Edits to an antibody Fv designed against a pentapeptide repeat-containing protein from Actinomycetes

Target sequence: PDRSGADLAGADLRGADLRRADLRGTVLIGADLRRADLRGADLLGADTRGADLGGTDLRDALFLTRTQLDAARGDRVTHLPAWADRPAHWPA

Starting Fv, with each chain numbered sequentially: VH: EVQLVESGGGLVQPGGSLRLSCAASGFTFSSYSMHWVRQAPGKGLEWVASILTVLGLTSYADSVKGRFTISADTSKNTAYLQMNSLRAEDTAVYYCARNVRHNPPYSGVDNNSYWGQGTLVTVSS VL: DIQMTQSPSSLSASVGDRVTITCRASQSTGNYVAWYQQKPGSAPSLLIYSASNLASGVPSRFSGSRSGTDFTLTISSLQPEDFATYYCQQSGEGMRWTFGQGTKVEIK

Predicted starting complex, target first:
Amino acid sequence: PDRSGADLAGADLRGADLRRADLRGTVLIGADLRRADLRGADLLGADTRGADLGGTDLRDALFLTRTQLDAARGDRVTHLPAWADRPAHWPA
Amino acid sequence: EVQLVESGGGLVQPGGSLRLSCAASGFTFSSYSMHWVRQAPGKGLEWVASILTVLGLTSYADSVKGRFTISADTSKNTAYLQMNSLRAEDTAVYYCARNVRHNPPYSGVDNNSYWGQGTLVTVSS
Amino acid sequence: DIQMTQSPSSLSASVGDRVTITCRASQSTGNYVAWYQQKPGSAPSLLIYSASNLASGVPSRFSGSRSGTDFTLTISSLQPEDFATYYCQQSGEGMRWTFGQGTKVEIK
């Protein structure tokens, strides 16, 4: 069967080890990713609207975009790749 | 109509192995976690293992870690529980379940928990 | 693991009574607590999710509440079909679950 991106909207992924995970095209709308480890994960085309990235480790995440960060919520301890500016709407 | 049908239970000697199946229908299997919960005769509910089906992320109760393996085949809409090194205390009815989403992203989505009717595993000399 | 201490272990009540069952979590679960009903010979069925939300098809006499790490299931007016065993369940640690020990509600 043809596998398009998984529908994980609202999924509880807190603390999940998602290092190097294939998340291409994954629907993560409203997903709880607090303290998840996404280092090296492939986020090409993933939909992150309303996802909670508090404390999430996004260092070395692949194909992560500024639009994806802007669509999500994060916090002071969200670990971003060096190229990424912290979105202004995230708590200081 | 959401349905979960467990199979594979039976009588087995201590140290033996069984593989349980949970055939799912009526929902998009790859969008959910699947769970195994057991209930020893006359006892309460005990969580055993979980899998996020599309990504293969697993979690295990300490009592079964290293002996049991949960897996899923999204092409067959089926979750499995491979049980090795079985012990008398593993005797129980084993249910598979699809959990509720505590933070449902849409109104109007059928947001409930669904369980099979269970399959009995008896580990006895 | 987060432990769920459920009380009482059993209770006797009459039709029409208000019944309260509690669970205390050993650590914060957030709102990731569900309540289940189980009748003899049957699988559990969901009553409450996210601490206080009524599951589809569940009568409004059932309600859930949270105060910190304390969770309460209330049946406002007990009906004959409500005699069953009730379990709380936490998933505050993601995919790791813990059930309370159960509360058997019996007819007086």

All structures and changes in binding described here were predicted by computation, and none was measured.

The heavy-chain L52P variant had reduced predicted binding relative to the starting design, which served as the current lead. Leu52, in CDR-H2, had packed against target Leu8, whereas the proline variant could not be placed reliably on the target. Proline has less reach and restricts the backbone, either of which could have disturbed this hydrophobic contact.

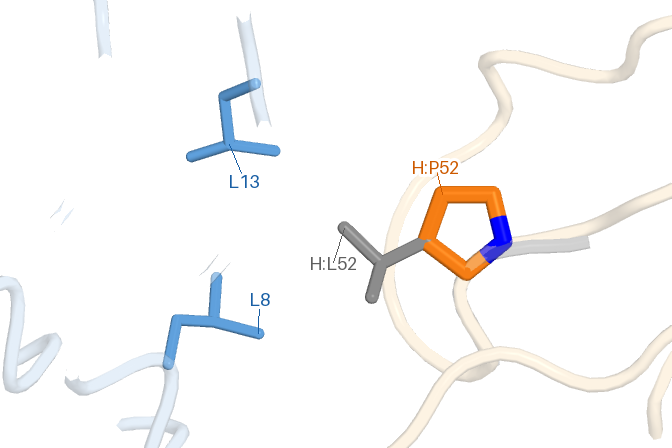
Heavy-chain L52P overlaid on the earlier pose near target Leu8 and Leu13, with the old side chain gray, the new one orange and target residues blue. These views use one predicted model apiece and draw its polar contacts as dashes; some don't hold up in repeat predictions, and the text doesn't count them.

With heavy-chain L55M, the modelled interaction became weaker. Leu55, also in CDR-H2, had rested on target Leu8 and Leu23, and no dependable binding geometry emerged with methionine. Both side chains are hydrophobic, so the branched shape of leucine may have mattered as well.

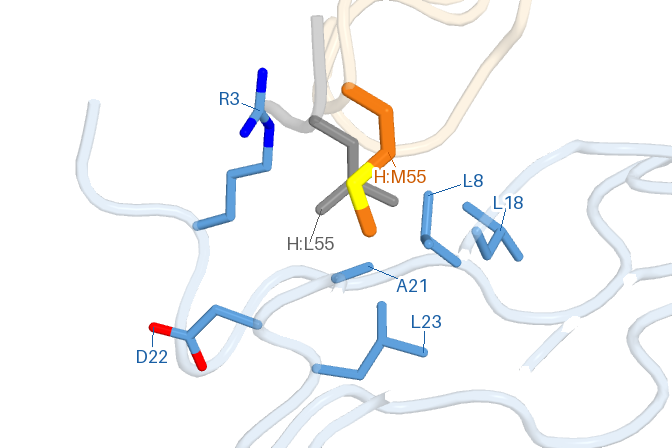
Heavy-chain L55M with surrounding target residues, including Leu8, Leu18 and Leu23.

Heavy-chain L52I/L55I was predicted to be deleterious. These edits replaced the two leucines that shared target Leu8, and the resulting pose was uncertain. Isoleucine has the same volume but branches closer to the backbone, which may have spoiled the fit at either position.

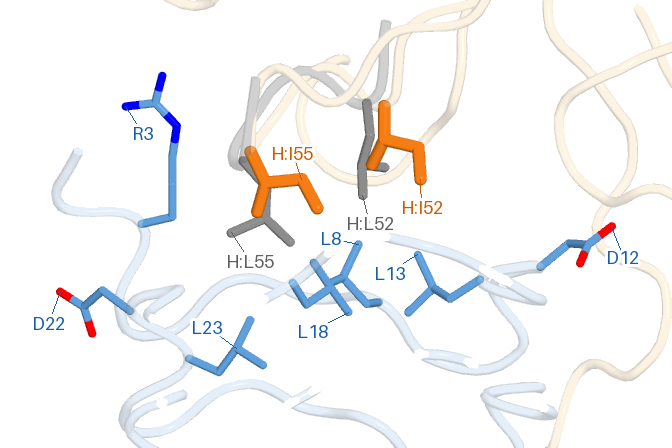
Heavy-chain L52I/L55I beside target residues including Leu8, Leu13 and Leu23.

The variant carrying heavy-chain L55V/light-chain Y32R was less likely to bind, by the model. Tyr32, in CDR-L1, had packed on target Arg14 and hydrogen-bonded to target Asp32, but the new contacts could not be established. Valine may have fallen short of target Leu8 and Leu23, or the added positive charge may have been unwelcome beside Arg14.

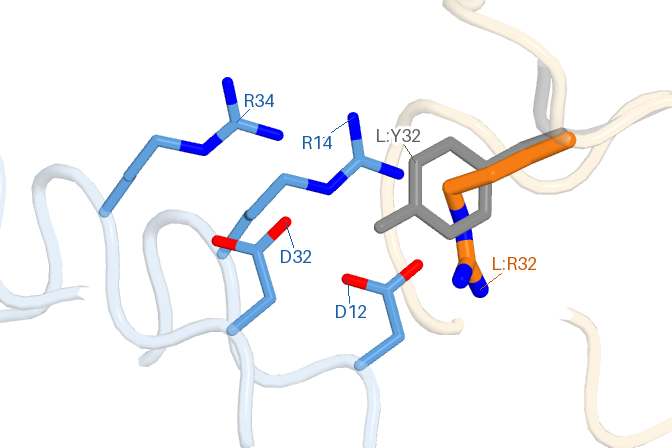
Light-chain Y32R overlaid on the earlier pose, with target Asp12, Arg14, Asp32 and Arg34.

Heavy-chain L55H was predicted to destabilize the complex. The packing on target Leu8 and Leu23 gave way to an unresolved arrangement. A flat, polar imidazole was probably a poor partner for these aliphatic side chains, and the current lead kept Leu55.

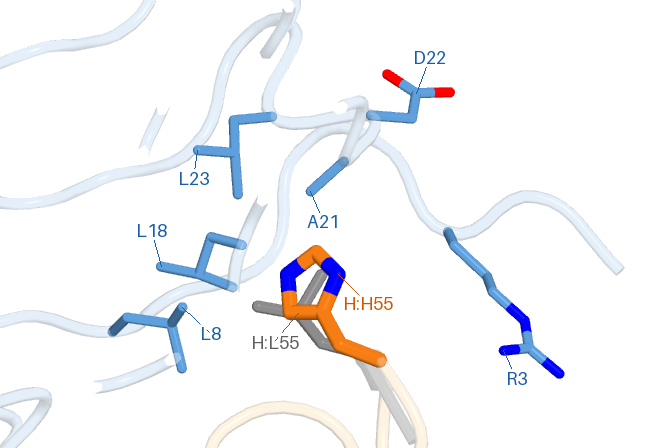
Heavy-chain L55H near target residues including Leu8, Leu18 and Leu23.

For heavy-chain S31I/V54L, predicted binding was reduced. Ser31, in CDR-H1, had hydrogen-bonded to the backbone of target Asp7, while Val54, in CDR-H2, had packed against target Arg3, Ala6 and Leu8. The model did not settle on a pose for the variant. Isoleucine lacks the serine hydroxyl and leucine could have crowded the valine site, but these effects were not separated.

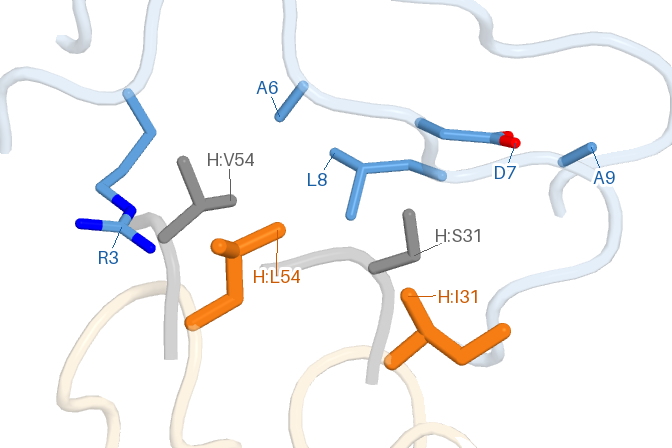
Heavy-chain S31I/V54L alongside target Arg3, Ala6, Asp7, Leu8 and Ala9.

Heavy-chain S31G weakened the modelled interaction. Glycine removed the side chain that had bonded to the target Asp7 backbone, and the placement of the Fv became unreliable. This single edit suggested that the hydroxyl was useful, although greater loop flexibility could also have contributed.

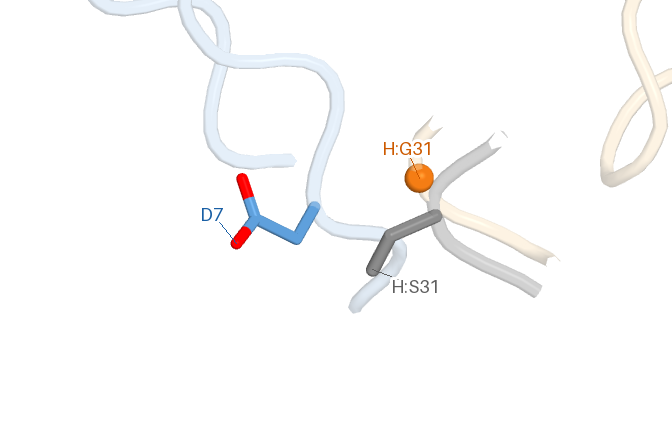
Heavy-chain S31G next to target Asp7.

The edit N103T in the heavy chain was predicted to be deleterious. Asn103, in CDR-H3, had only grazed target Gly10, yet the threonine variant had no well-defined pose. So light a contact did not explain the result, and an effect on the shape of the loop was possible.

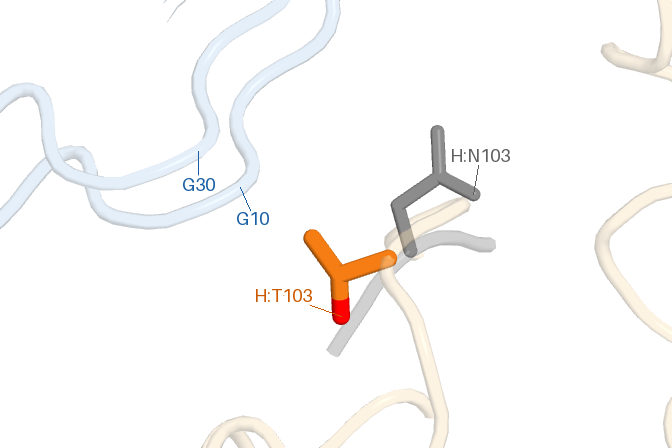
Heavy-chain N103T with target Gly10 and Gly30.

Heavy-chain V54I/Y106V made the Fv less likely to bind, by the model. Val54 had lain against target Arg3, Ala6 and Leu8, and Tyr106, in CDR-H3, against target Ala9. Their replacements could not be assigned trustworthy contacts. Extra bulk at the first site or loss of the broad aromatic ring at the second could have been responsible.

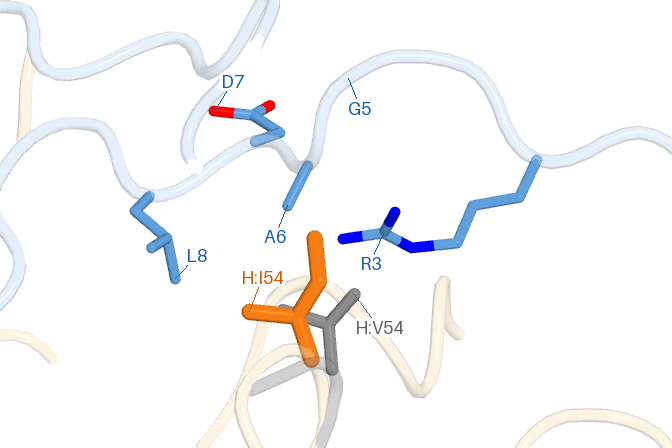
Heavy-chain V54I overlaid on the earlier pose, near target residues including Arg3, Ala6 and Leu8.

The pair of heavy-chain edits R101D/P105S was predicted to destabilize the complex. In CDR-H3, Arg101 had hydrogen-bonded to the backbone of target Ala9, and Pro105 had packed on target Ala9 and Gly10. The variant's binding mode was unclear. Aspartate is short and cannot normally donate a hydrogen bond to a carbonyl, while serine lacks the rigid, nonpolar proline ring, so both edits were plausible causes.

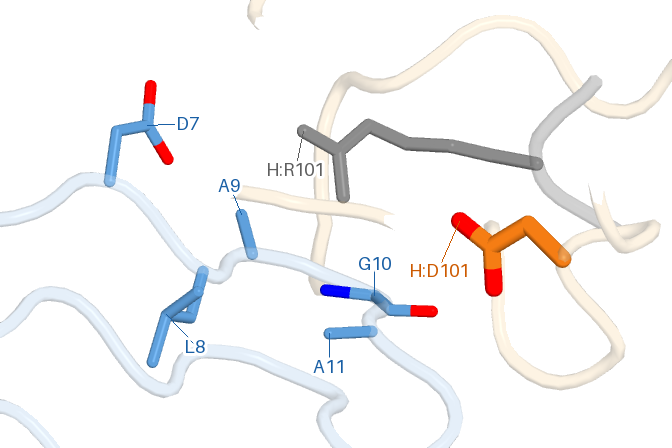
Heavy-chain R101D beside the target segment from Asp7 to Ala11.

When heavy-chain S31R/N103L was introduced, predicted binding was reduced. Neither the Ser31 bond to target Asp7 nor the glancing Asn103 contact with target Gly10 had a clear counterpart, because the pose was doubtful. Arginine might be expected to suit a nearby aspartate, but serine had engaged the backbone, perhaps at too close a range for a long side chain. The leucine may also have contributed.

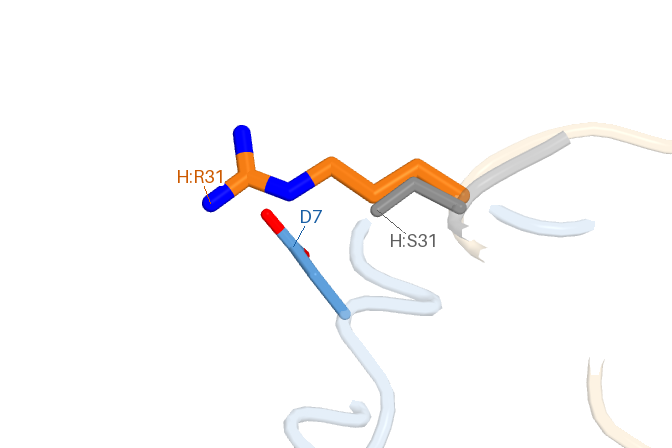
Heavy-chain S31R overlaid on the earlier pose, with target Asp7.

Heavy-chain L52V/N103S gave a weaker modelled interaction. Both edits shortened side chains, one packed on target Leu8 and the other at the edge of target Gly10, and no convincing pose resulted. Valine may have lacked the reach of leucine, though the loss of Asn103 could equally have mattered. The starting design remained the current lead.

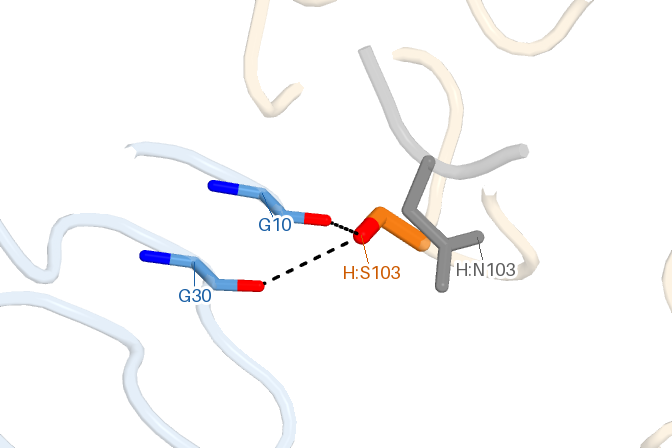
Heavy-chain N103S near target Gly10 and Gly30.

With light-chain Y32N, predicted binding was greatly improved. The tyrosine's packing on target Arg14 and its hydrogen bond to target Asp32 were given up, and asparagine only brushed Arg14. The gains appeared in CDR-L3, where Glu93 packed on Arg14 and formed a salt bridge with target Arg35, and Gly94 made a backbone-to-backbone hydrogen bond with Arg14. Heavy-chain Val54 lost its packing on target Arg3. Replacing the bulky ring with a small, neutral side chain may have let CDR-L3 settle against the two arginines, so that a residue's own contacts were worth less than the space it occupied. This variant became the current lead.

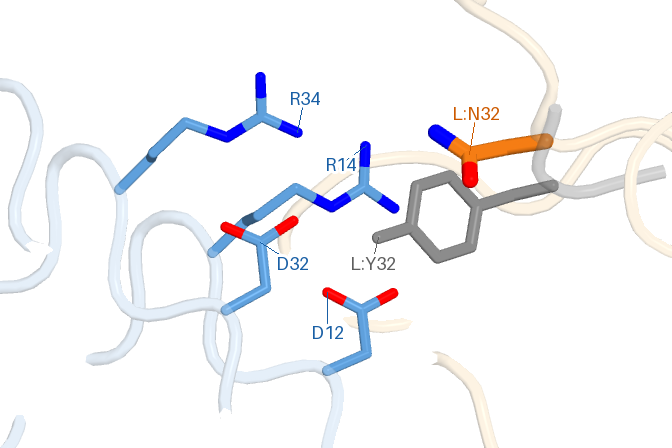
Light-chain Y32N with target Asp12, Arg14, Asp32 and Arg34.

Light-chain S91V was predicted to be beneficial and was carried forward with Y32N. This CDR-L3 position hydrogen-bonded to target Arg14 through its own backbone, so the bond survived the edit. The new contacts were in the heavy chain, where Ser31 packed on target Asp7 and Arg101 bonded to the Asp7 backbone. Valine may have firmed up the loop or its packing within the Fv, but its direct contact did not account for the change.

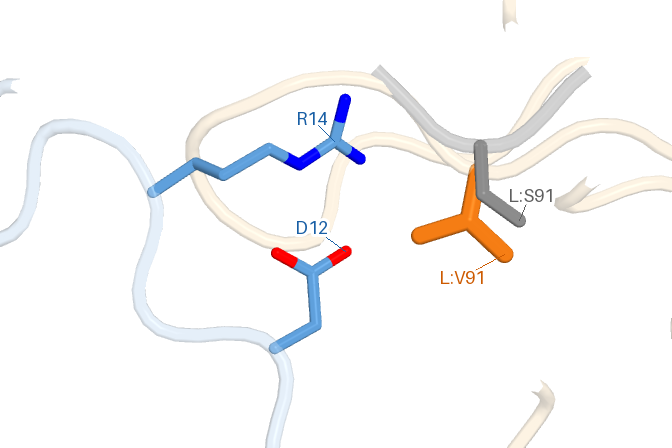
Light-chain S91V beside target Asp12 and Arg14.

Heavy-chain L52D made the modelled interaction much weaker than that of the current lead. By this stage Leu52 made only marginal contact with target Leu8 and Leu13, yet the aspartate variant could not be positioned with any certainty. A carboxylate beside these leucines would probably have shed water without finding a polar partner. Even a lightly contacting position thus appeared to need nonpolar chemistry, and Leu52 was retained.

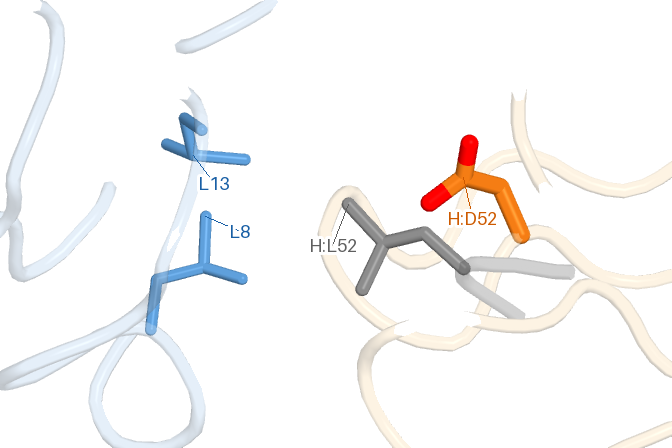
Heavy-chain L52D near target Leu8 and Leu13.

Heavy-chain N99E/R101K was predicted to stabilize the complex. Position 99, in CDR-H3, had no persistent target contact before or after. Arg101 had bonded to the backbones of target Asp7 and Ala9 and packed on Leu8 and Ala9, and of these contacts lysine kept only the Ala9 hydrogen bond. Heavy-chain Leu55 regained packing on target Leu8, while Ser31 lost its packing on Asp7. The contacts did not readily explain the gain, and neither edit was tested alone. Lysine did preserve a long, positively charged donor, which the earlier aspartate had not. Both edits entered the current lead.

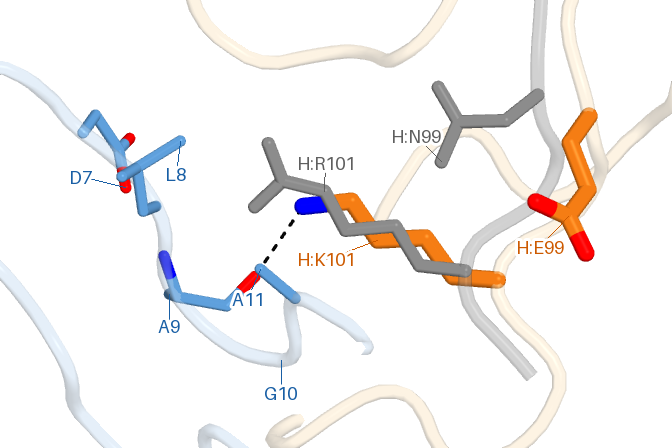
Heavy-chain N99E/R101K with the target segment from Asp7 to Ala11.

The combination heavy-chain S31E/light-chain V91A was less likely to bind than the current lead, by the model. Glu31 packed on target Asp7 but lost the hydrogen bond to its backbone and brought two negative charges close together. Ala91 kept the backbone bond to target Arg14, and light-chain Asn32 gained a hydrogen bond to target Asp12. Repulsion and the lost serine bond were likely causes, although removing the valine may have added to the cost. Neither edit was kept.

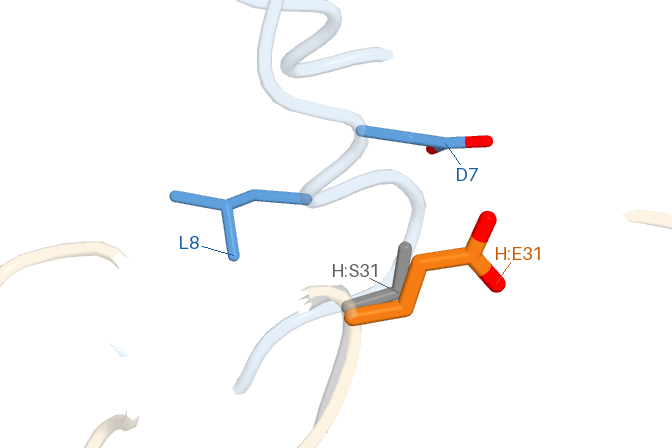
Heavy-chain S31E beside target Asp7 and Leu8.

The best design overall carried heavy-chain N99E/R101K and light-chain Y32N/S91V. Its predicted binding was greatly improved over the start, and its interface was modelled with confidence.

Final Fv sequence: VH: EVQLVESGGGLVQPGGSLRLSCAASGFTFSSYSMHWVRQAPGKGLEWVASILTVLGLTSYADSVKGRFTISADTSKNTAYLQMNSLRAEDTAVYYCAREVKHNPPYSGVDNNSYWGQGTLVTVSS VL: DIQMTQSPSSLSASVGDRVTITCRASQSTGNNVAWYQQKPGSAPSLLIYSASNLASGVPSRFSGSRSGTDFTLTISSLQPEDFATYYCQQVGEGMRWTFGQGTKVEIK

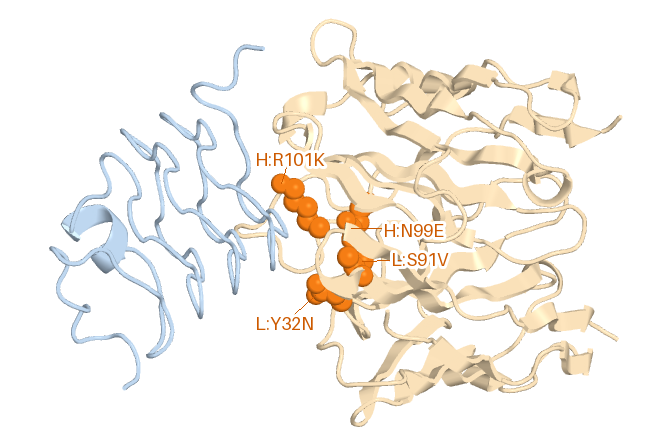
The whole final complex, with the target pale blue, the binder pale orange and side chains that differ from the start shown as orange spheres.

Taken together, the predictions favored aliphatic side chains of particular shapes against the target's leucine-rich loops. Heavy-chain Val54 packed on target Arg3, Ala6 and Leu8, Leu55 on Leu8 and Leu23, and Leu57, which was never varied, on Leu18. The backbones of Val54 and Leu55 also bonded to target Arg3. Along the neighboring target backbone, the favored partners were a small hydroxyl at heavy-chain position 31 for Asp7 and a long, basic donor at position 101 for Ala9, with Lys101 accompanied by Glu99. Heavy-chain Pro105 covered target Ala9, Gly10 and Ile29, and Tyr106 also packed on Ile29.

At target Arg14 and Arg35, the predictions favored a small, neutral residue at light-chain position 32, valine at 91, an acidic side chain at 93 for the salt bridge, and backbone hydrogen bonds from positions 91 and 94. They argued against the bulky tyrosine at light-chain position 32 and, in the heavy chain, against proline or aspartate at 52, methionine or histidine at 55, glycine at 31 and threonine at 103. An acidic residue facing target Asp7 and even conservative aliphatic swaps in CDR-H2 also appeared unfavorable, though that evidence came from paired edits.